Shaping a nanobody against CheE

A tyrosine on a helix of CheE, a chemotaxis protein from Brevundimonas, offers a binder both an aromatic ring to lean on and a hydroxyl to hydrogen-bond with. Here a nanobody is fitted to the surface around it. All structures and binding outcomes are computational estimates, and none has been measured.

Target sequence: MTADATPPRLRNVQTSLQRQMARPGGMPIADAVARAEEGLGEQRGRTLLVLQDKVDALNRLCADRPAGADGEVYALASALVDMSGFMEIPPFYAAAYSLCDAAHRMAAADAWSWPEVQVHARALSLILANDCQGGEAVDQMLAGLRAVAEQAVHPG

Starting nanobody: QVQLQESGGGLVQAGGSLRLSCTTSGFSFRIGIISWFRQAPGEEREFVGAIDEWFGRTDYADSVKGRFTISRDNAKNTFYLQMNSLKTEDTAVYYCAKTLIPRPFYREPTKYYWGQGTQVTVSS

Structure prediction before any mutation:
């Protein structure tokens, strides 16, 4: 029974204190685990900020719509693919992959579409806002991006 | 640890058929381009065909178009190259490969993860 747990805390005081002081090693295991989790969380947060900066750049291109921006869009999309593939964040990676395909396809066909780029930028923004988590809404966005690509003219 | 492993190679007579398999493991996503390349002795690796895992689109070299077909079994993480109407000039080591980026140069043998290769020999 756990009656001893109370005399403790009272109770026992002596038993309770003895357990606390009998920790193995220097740092308690729980503290070591918490530090590891904090470090991973900080690295993830820094990387998500870099992804956000690149998506912000992509959104600025969509707002300005400069001539001959296909190279810039493709460079941003490629960087987003490389970073997200390394982070193992599948929904973001899929949207970035789709943007790479769209940018290349539209440039090759001389049929550049800022609305199509903007749809990808919006999807990337929404996925980041959802902490790159999957889910039904994210699945629907990705299905929409795939459908747009499937309906596009595919010339060489 | 990423890995691609080919199987199904062998000896076949001209006009015959053969199906190669490529099993993938260690990749976090089913997104990328799976390609088949082949290499005859003394020659460079030659693009045979590819399938985009995300969009499902296929592409084939002119020399095999209409004779070779790429398909997949998602439950097994396996891709197939069905080779029909084989010719002696199809004799080569066939490699399965994957790249994670939908680049315009997926027909070039750069930036791929490679399998070990499987020998296909077509006798007249």
């Amino acid at each position: 029974m756990t009656a001893d747990a109370t005399p403790p805390r009272l109770r026992n005081v002596q038993t309770s204190l003895q357990r606390q002081m009998a920790r193995p090693g220097g740092m308690p295991i729980a503290d070591a685990v918490a530090r590891a989790e904090e470090g991973l969380g900080e690295q993830r947060g820094r990387t998500l900020l870099v992804l956000q900066d690149k998506v912000d750049a992509l959104n600025r291109l969509c707002a300005d719509r400069p001539a001959g921006a296909d190279g810039e869009v493709y460079a941003l999309a490629s960087a987003l693919v490389d970073m997200s593939g390394f982070m193992e964040i599948p929904p973001f990676y899929a949207a970035a992959y789709s943007l790479c395909d769209a940018a290349h396809r539209m440039a090759a066909a001389d049929a550049w579409s800022w609305p199509e780029v903007q749809v990808h930028a919006r999807a990337l923004s929404l996925i980041l806002a959802n902490d790159c988590q999957g889910g039904e809404a994210v699945d629907q966005m990705l299905a929409g991006l795939r459908a747009v690509a499937e309906q596009a003219v595919h010339p060489g | 640890q990423v890995q691609l492993q080919e199987s199904g190679g062998g000896l076949v007579q001209a006009g015959g058929s053969l199906r190669l398999s490529c099993t993938t493991s260690g990749f976090s996503f089913r997104i990328g381009i799976i390609s088949w390349f082949r290499q005859a002795p003394g020659e460079e690796r030659e693009f045979v065909g590819a399938i985009d895992e995300w969009f499902g689109r296929t592409d084939y070299a002119d020399s095999v178009k209409g004779r070779f077909t790429i398909s997949r079994d998602n439950a097994k993480n396996t891709f197939y190259l069905q080779m029909n109407s084989l010719k002696t000039e199809d004799t080569a080591v066939y490699y399965c490969a994957k790249t994670l980026i939908p680049r315009p140069f997926y027909r070039e043998p750069t930036k791929y993860y490679w399998g070990q290769g499987t020998q296909v020999t077509v006798s007249s």

Numbering runs sequentially along each chain, without an antibody scheme. Every mutation is in the nanobody, and each mutant is compared with the parent sequence, the best design so far.

1. In CDR2, W54 rests against target A94, Y97, L142 and R146. In CDR3, L100 makes a backbone hydrogen bond to target Y93, while Y112 has no lasting contact. How do W54->F, L100->F and Y112->A change binding? They sharply erode predicted binding. No reliable pose emerges, so contacts cannot single out a cause.

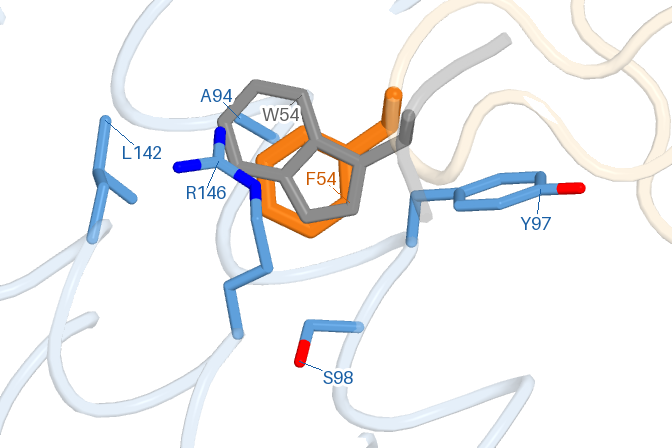
W54->F beside target Y97 and R146, with the old side chain gray, the new one orange and target residues blue. These views use one predicted model apiece and draw its polar contacts as dashes; the text follows the consensus of the predictions, so the two can differ.

2. S28 in CDR1 hydrogen-bonds to target E88, D52 in CDR2 to target Y97, and L100 to target Y93. Would S28->M, D52->Y and L100->F leave binding unaffected? No, predicted binding drops steeply, and the nanobody's placement becomes uncertain. Replacing two small hydrogen-bonding side chains with bulkier ones may spoil the fit.

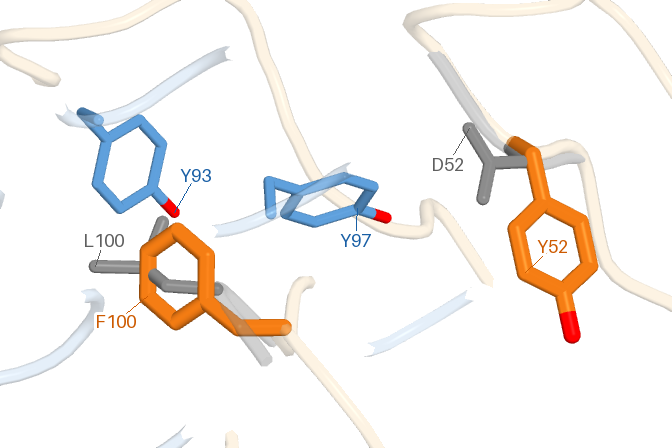
D52->Y and L100->F, overlaid on the parent's pose, with target Y93 and Y97.

3. R57 in CDR2 forms a salt bridge with target D101. In CDR3, P102 touches target Y97 and C100, and P104 touches target H104. True or false: R57->K, P102->L and P104->N loosen binding? True, greatly so in the prediction, which finds no convincing pose. Lysine keeps the charge, but losing both prolines could make the loop too flexible.

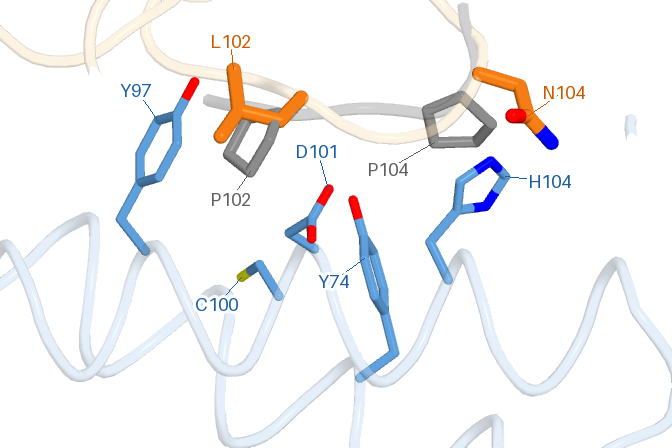
P102->L and P104->N, overlaid on the parent's pose, with target Y97, C100 and H104.

4. I31 in CDR1 nestles against target Y93, A94 and Y97. What does I31->V do to binding? It weakens predicted binding and leaves the pose unsettled. Valine is just one carbon smaller, which suggests that this patch needs isoleucine's reach.

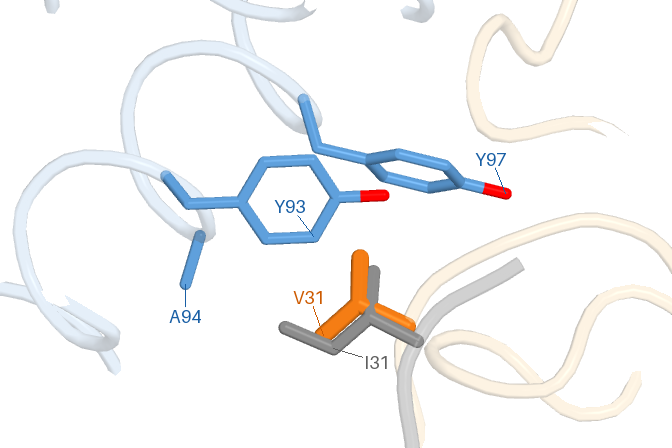
I31->V with target Y93, A94 and Y97.

5. I33 in CDR1 grazes target Y97. W54 and its neighbour F55 both contact target Y97 and R146, and F55 also reaches target S98, D101 and A149. Is binding indifferent to I33->T, W54->M and F55->L? No, modelled binding falls far. There is no dependable pose to inspect, but flat rings may cover this surface better than aliphatic chains.

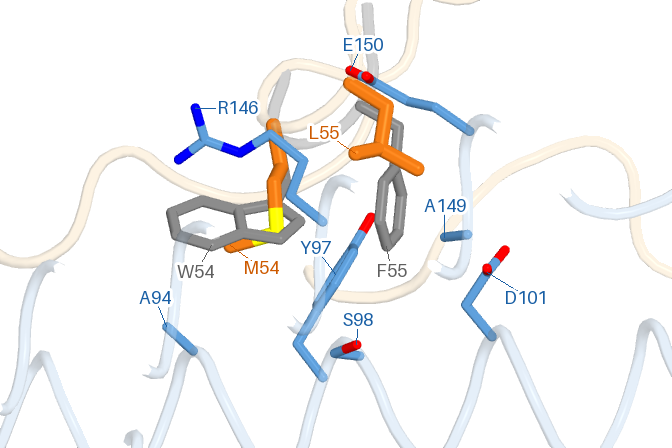
F55->L and W54->M, overlaid on the parent's pose, with target Y97, R146 and A149.

6. G32 in CDR1 makes a backbone hydrogen bond to target Y97, which D52 and P102 also contact. True or false: the G32->P, D52->K and P102->I mutant binds less tightly? True, its predicted binding is much weaker, with no clear docking position. Proline restricts the backbone and lysine reverses a charge, so any of several disturbances around that tyrosine could be responsible.

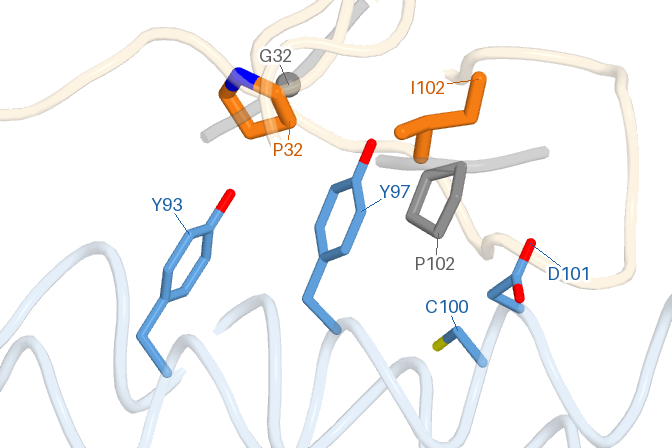
P102->I and G32->P, overlaid on the parent's pose, with target Y93, Y97 and C100.

7. I101 in CDR3 only brushes target Y74, V81, D82 and Y97, while W54 leans on target Y97 and L100 bonds to target Y93. How do W54->F, L100->F and I101->R change binding? They boost predicted binding, and this mutant becomes the parent sequence. R101 forms a salt bridge with target D82. F100 keeps the backbone bond and adds packing against target Y93, and F54 retains target A94, Y97 and R146. The first mutant has both phenylalanines too, so the difference probably lies in the new charge pair, in keeping Y112, or in both.

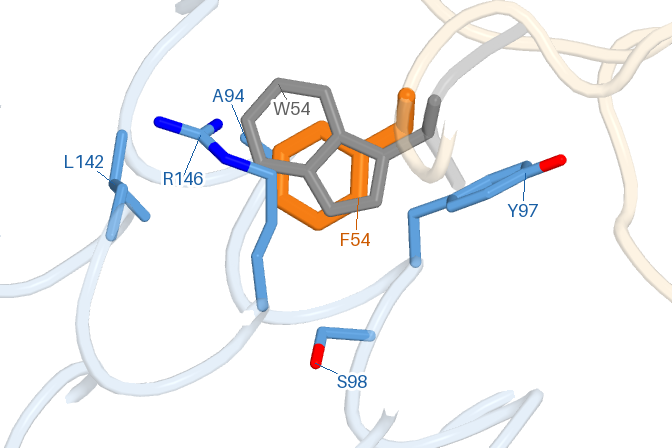
W54->F with target A94, Y97 and R146.

8. I33 skims target Y97, F54 meets target A94, Y97 and R146, and P102 meets target Y97, C100 and D101. Would I33->L, F54->Y and P102->I leave binding as it is? No, computed binding plunges, and no trustworthy pose remains. An added hydroxyl or a less rigid CDR3 might be at fault, but the effects cannot be separated.

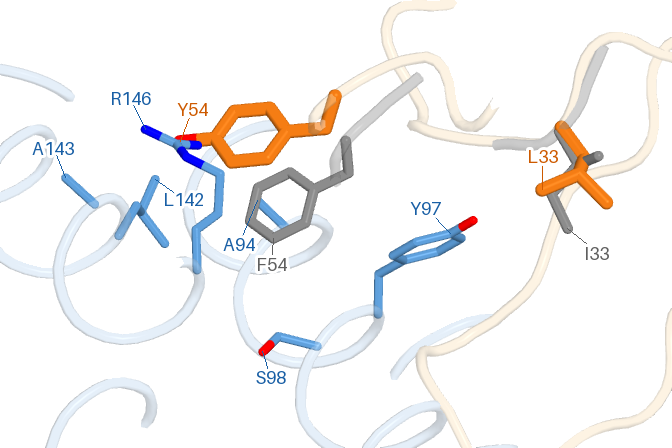
F54->Y and I33->L, overlaid on the parent's pose, with target Y97, L142 and R146.

9. R57 and CDR3's R103 both form salt bridges with target D101, while I33 lightly touches target Y97. True or false: I33->L, R57->T and R103->H weaken binding? True, by a wide predicted margin. The pose is unresolved, but stripping both positive partners from that aspartate is a plausible cause.

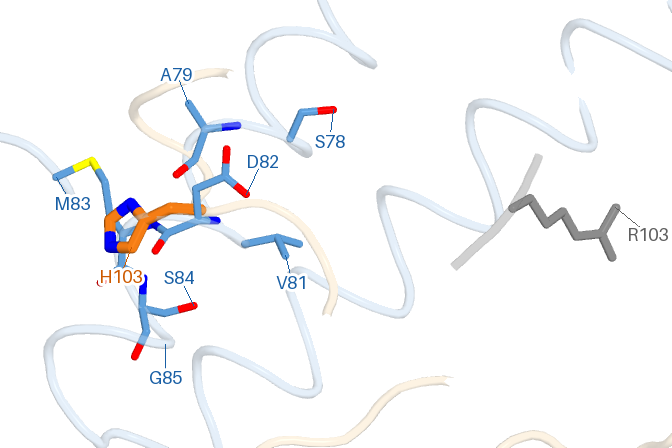
R103->H, overlaid on the parent's pose, with target S78, V81 and D82.

10. F100 lies against target Y93 and shares a backbone hydrogen bond with it. What is the effect of F100->V? Predicted binding declines. V100 makes no lasting contact, the nanobody shifts, and R101 loses its salt bridge to target D82. The larger side chain may help hold CDR3 in position.

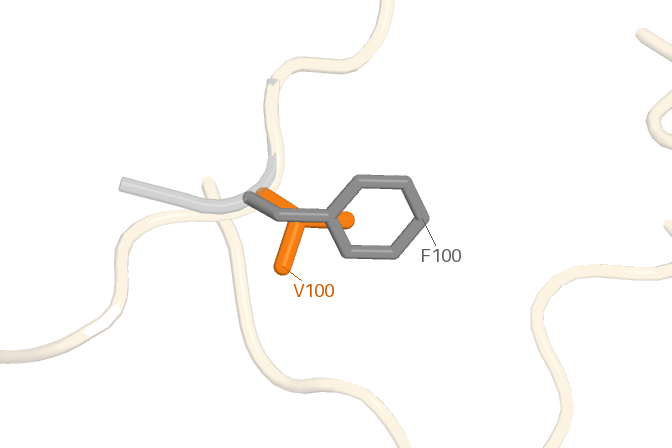
F100->V, with the parent overlaid on the mutant's pose and no target residue near enough to draw.

11. F29 in CDR1 touches target P90 and Y93, R101 pairs with target D82, and P102 sits against target Y97, C100 and D101. Is binding unchanged by F29->I, R101->K and P102->L? No, it is predicted to drop heavily, and no firm pose is found. Every mutant replacing P102 fares badly, hinting that its rigidity matters, although it is never changed alone.

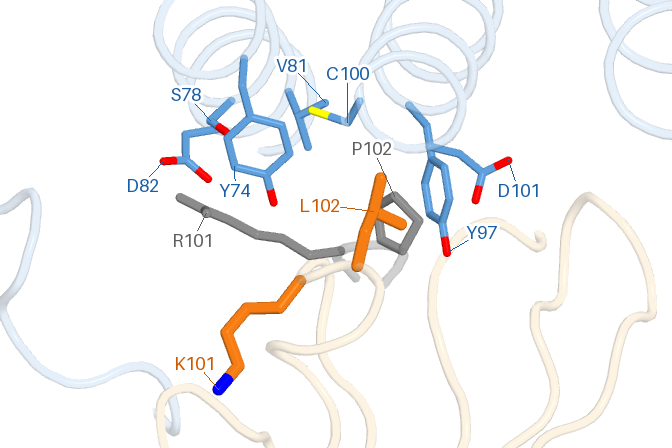
P102->L and R101->K with target D82, Y97 and C100.

12. F29 still contacts target P90 and Y93, and I33 just reaches target Y97. True or false: the F29->W and I33->V mutant binds less tightly than its parent? False; it is predicted to bind more tightly, and both mutations are carried forward. W29 rests on target P90, V33 still grazes target Y97, and the nanobody's F105 gains contact with target Y74. Subtle repacking may explain the gain, but neither mutation can be credited alone.

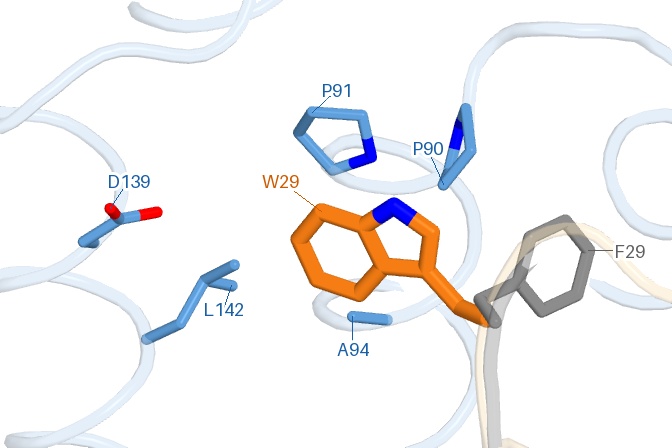
F29->W, with the parent overlaid on the mutant's pose, near target P90, P91 and A94.

13. R103 pairs with target D101 and touches target H104, though it lies near the like-charged target R105. P109 and Y112, also in CDR3, have no stable contacts. How do R103->F, P109->L and Y112->D alter binding? They severely erode predicted binding. F103 scarcely reaches target H104, and the pose shifts, bringing R57 near target R105. The lost salt bridge probably contributes, though the other mutations could reshape the loop.

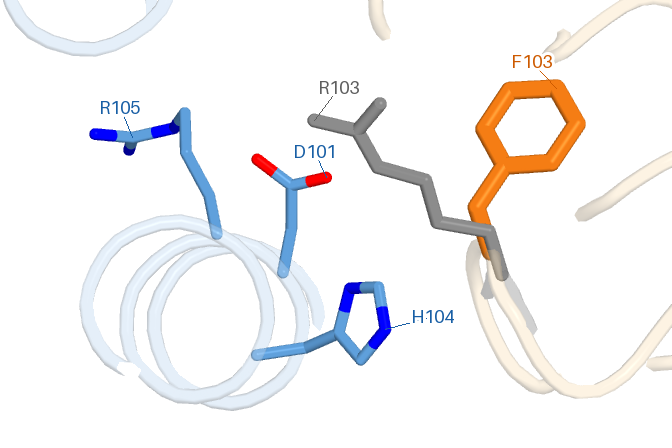
R103->F with target D101, H104 and R105.

14. F55 spans target Y97, S98, D101, R146 and A149. Would F55->M leave binding unaffected? No, expected binding falls sharply. M55 keeps only target A149, and both I31 and G32 lose their hold on target Y97, although V33 gains contact there. A flexible chain apparently cannot replace a ring that braces this broad patch.

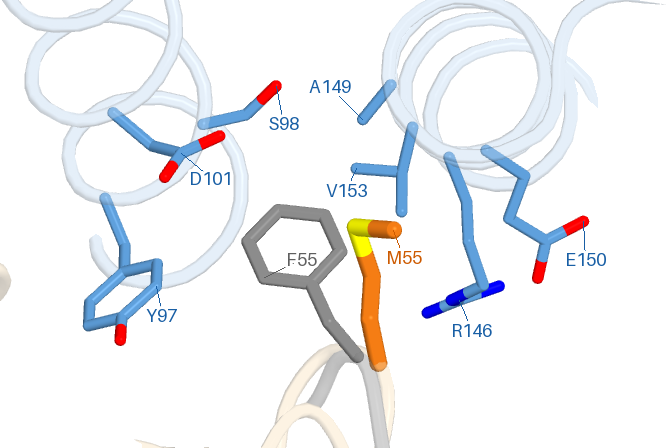
F55->M with target Y97, D101, R146 and A149.

15. E53 in CDR2 has no persistent contact with the target. True or false: E53->G loosens binding? False; predicted binding tightens, and the mutation is kept. G53 makes no lasting contact either, but the pose shifts. I31 trades target A94 and Y97 for G85, E88 and P90, while W29 leaves target P90. The contacts offer no direct explanation, though added flexibility or the removed charge may let the loops settle differently.

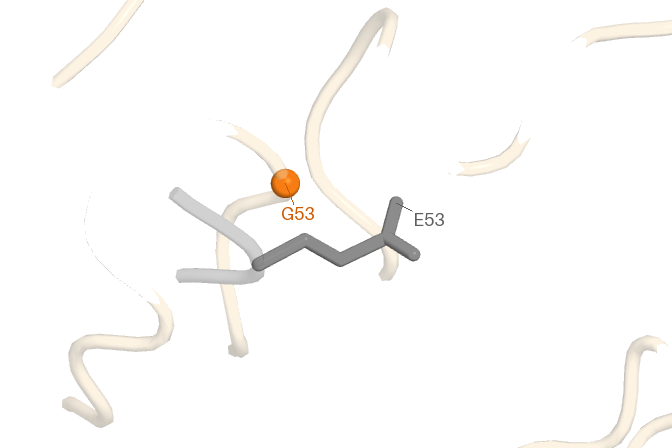
E53->G, with no target residue near enough to draw.

The best design carries F29->W, I33->V, E53->G, W54->F, L100->F and I101->R. It is predicted to bind far better than the starting nanobody, with a confidently modelled interface.

Final sequence: QVQLQESGGGLVQAGGSLRLSCTTSGFSWRIGVISWFRQAPGEEREFVGAIDGFFGRTDYADSVKGRFTISRDNAKNTFYLQMNSLKTEDTAVYYCAKTFRPRPFYREPTKYYWGQGTQVTVSS

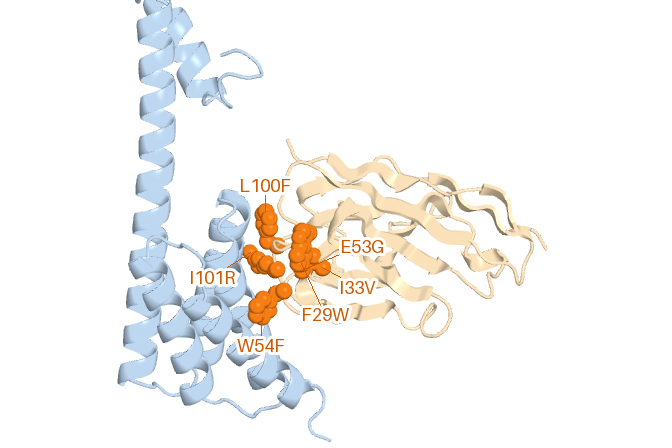
The final complex, with the target pale blue, the nanobody pale orange and the mutated side chains as orange spheres.

What does CheE want from a binder? The predictions favor surrounding target Y97 with phenylalanines at 54 and 55, a hydrogen-bonding aspartate at 52, valine at 33 and proline at 102. Around target Y93, they favor isoleucine at 31, glycine at 32 and phenylalanine at 100. Arginines at 57 and 101 complement target D101 and D82, and proline at 104 meets target H104.

Single mutations argue most clearly against shrinking I31 or F100, removing the ring of F55, or keeping glutamate rather than glycine at 53. Combined mutations suggest, less firmly, that it is also best to avoid replacing P102 or removing the arginines near target D101.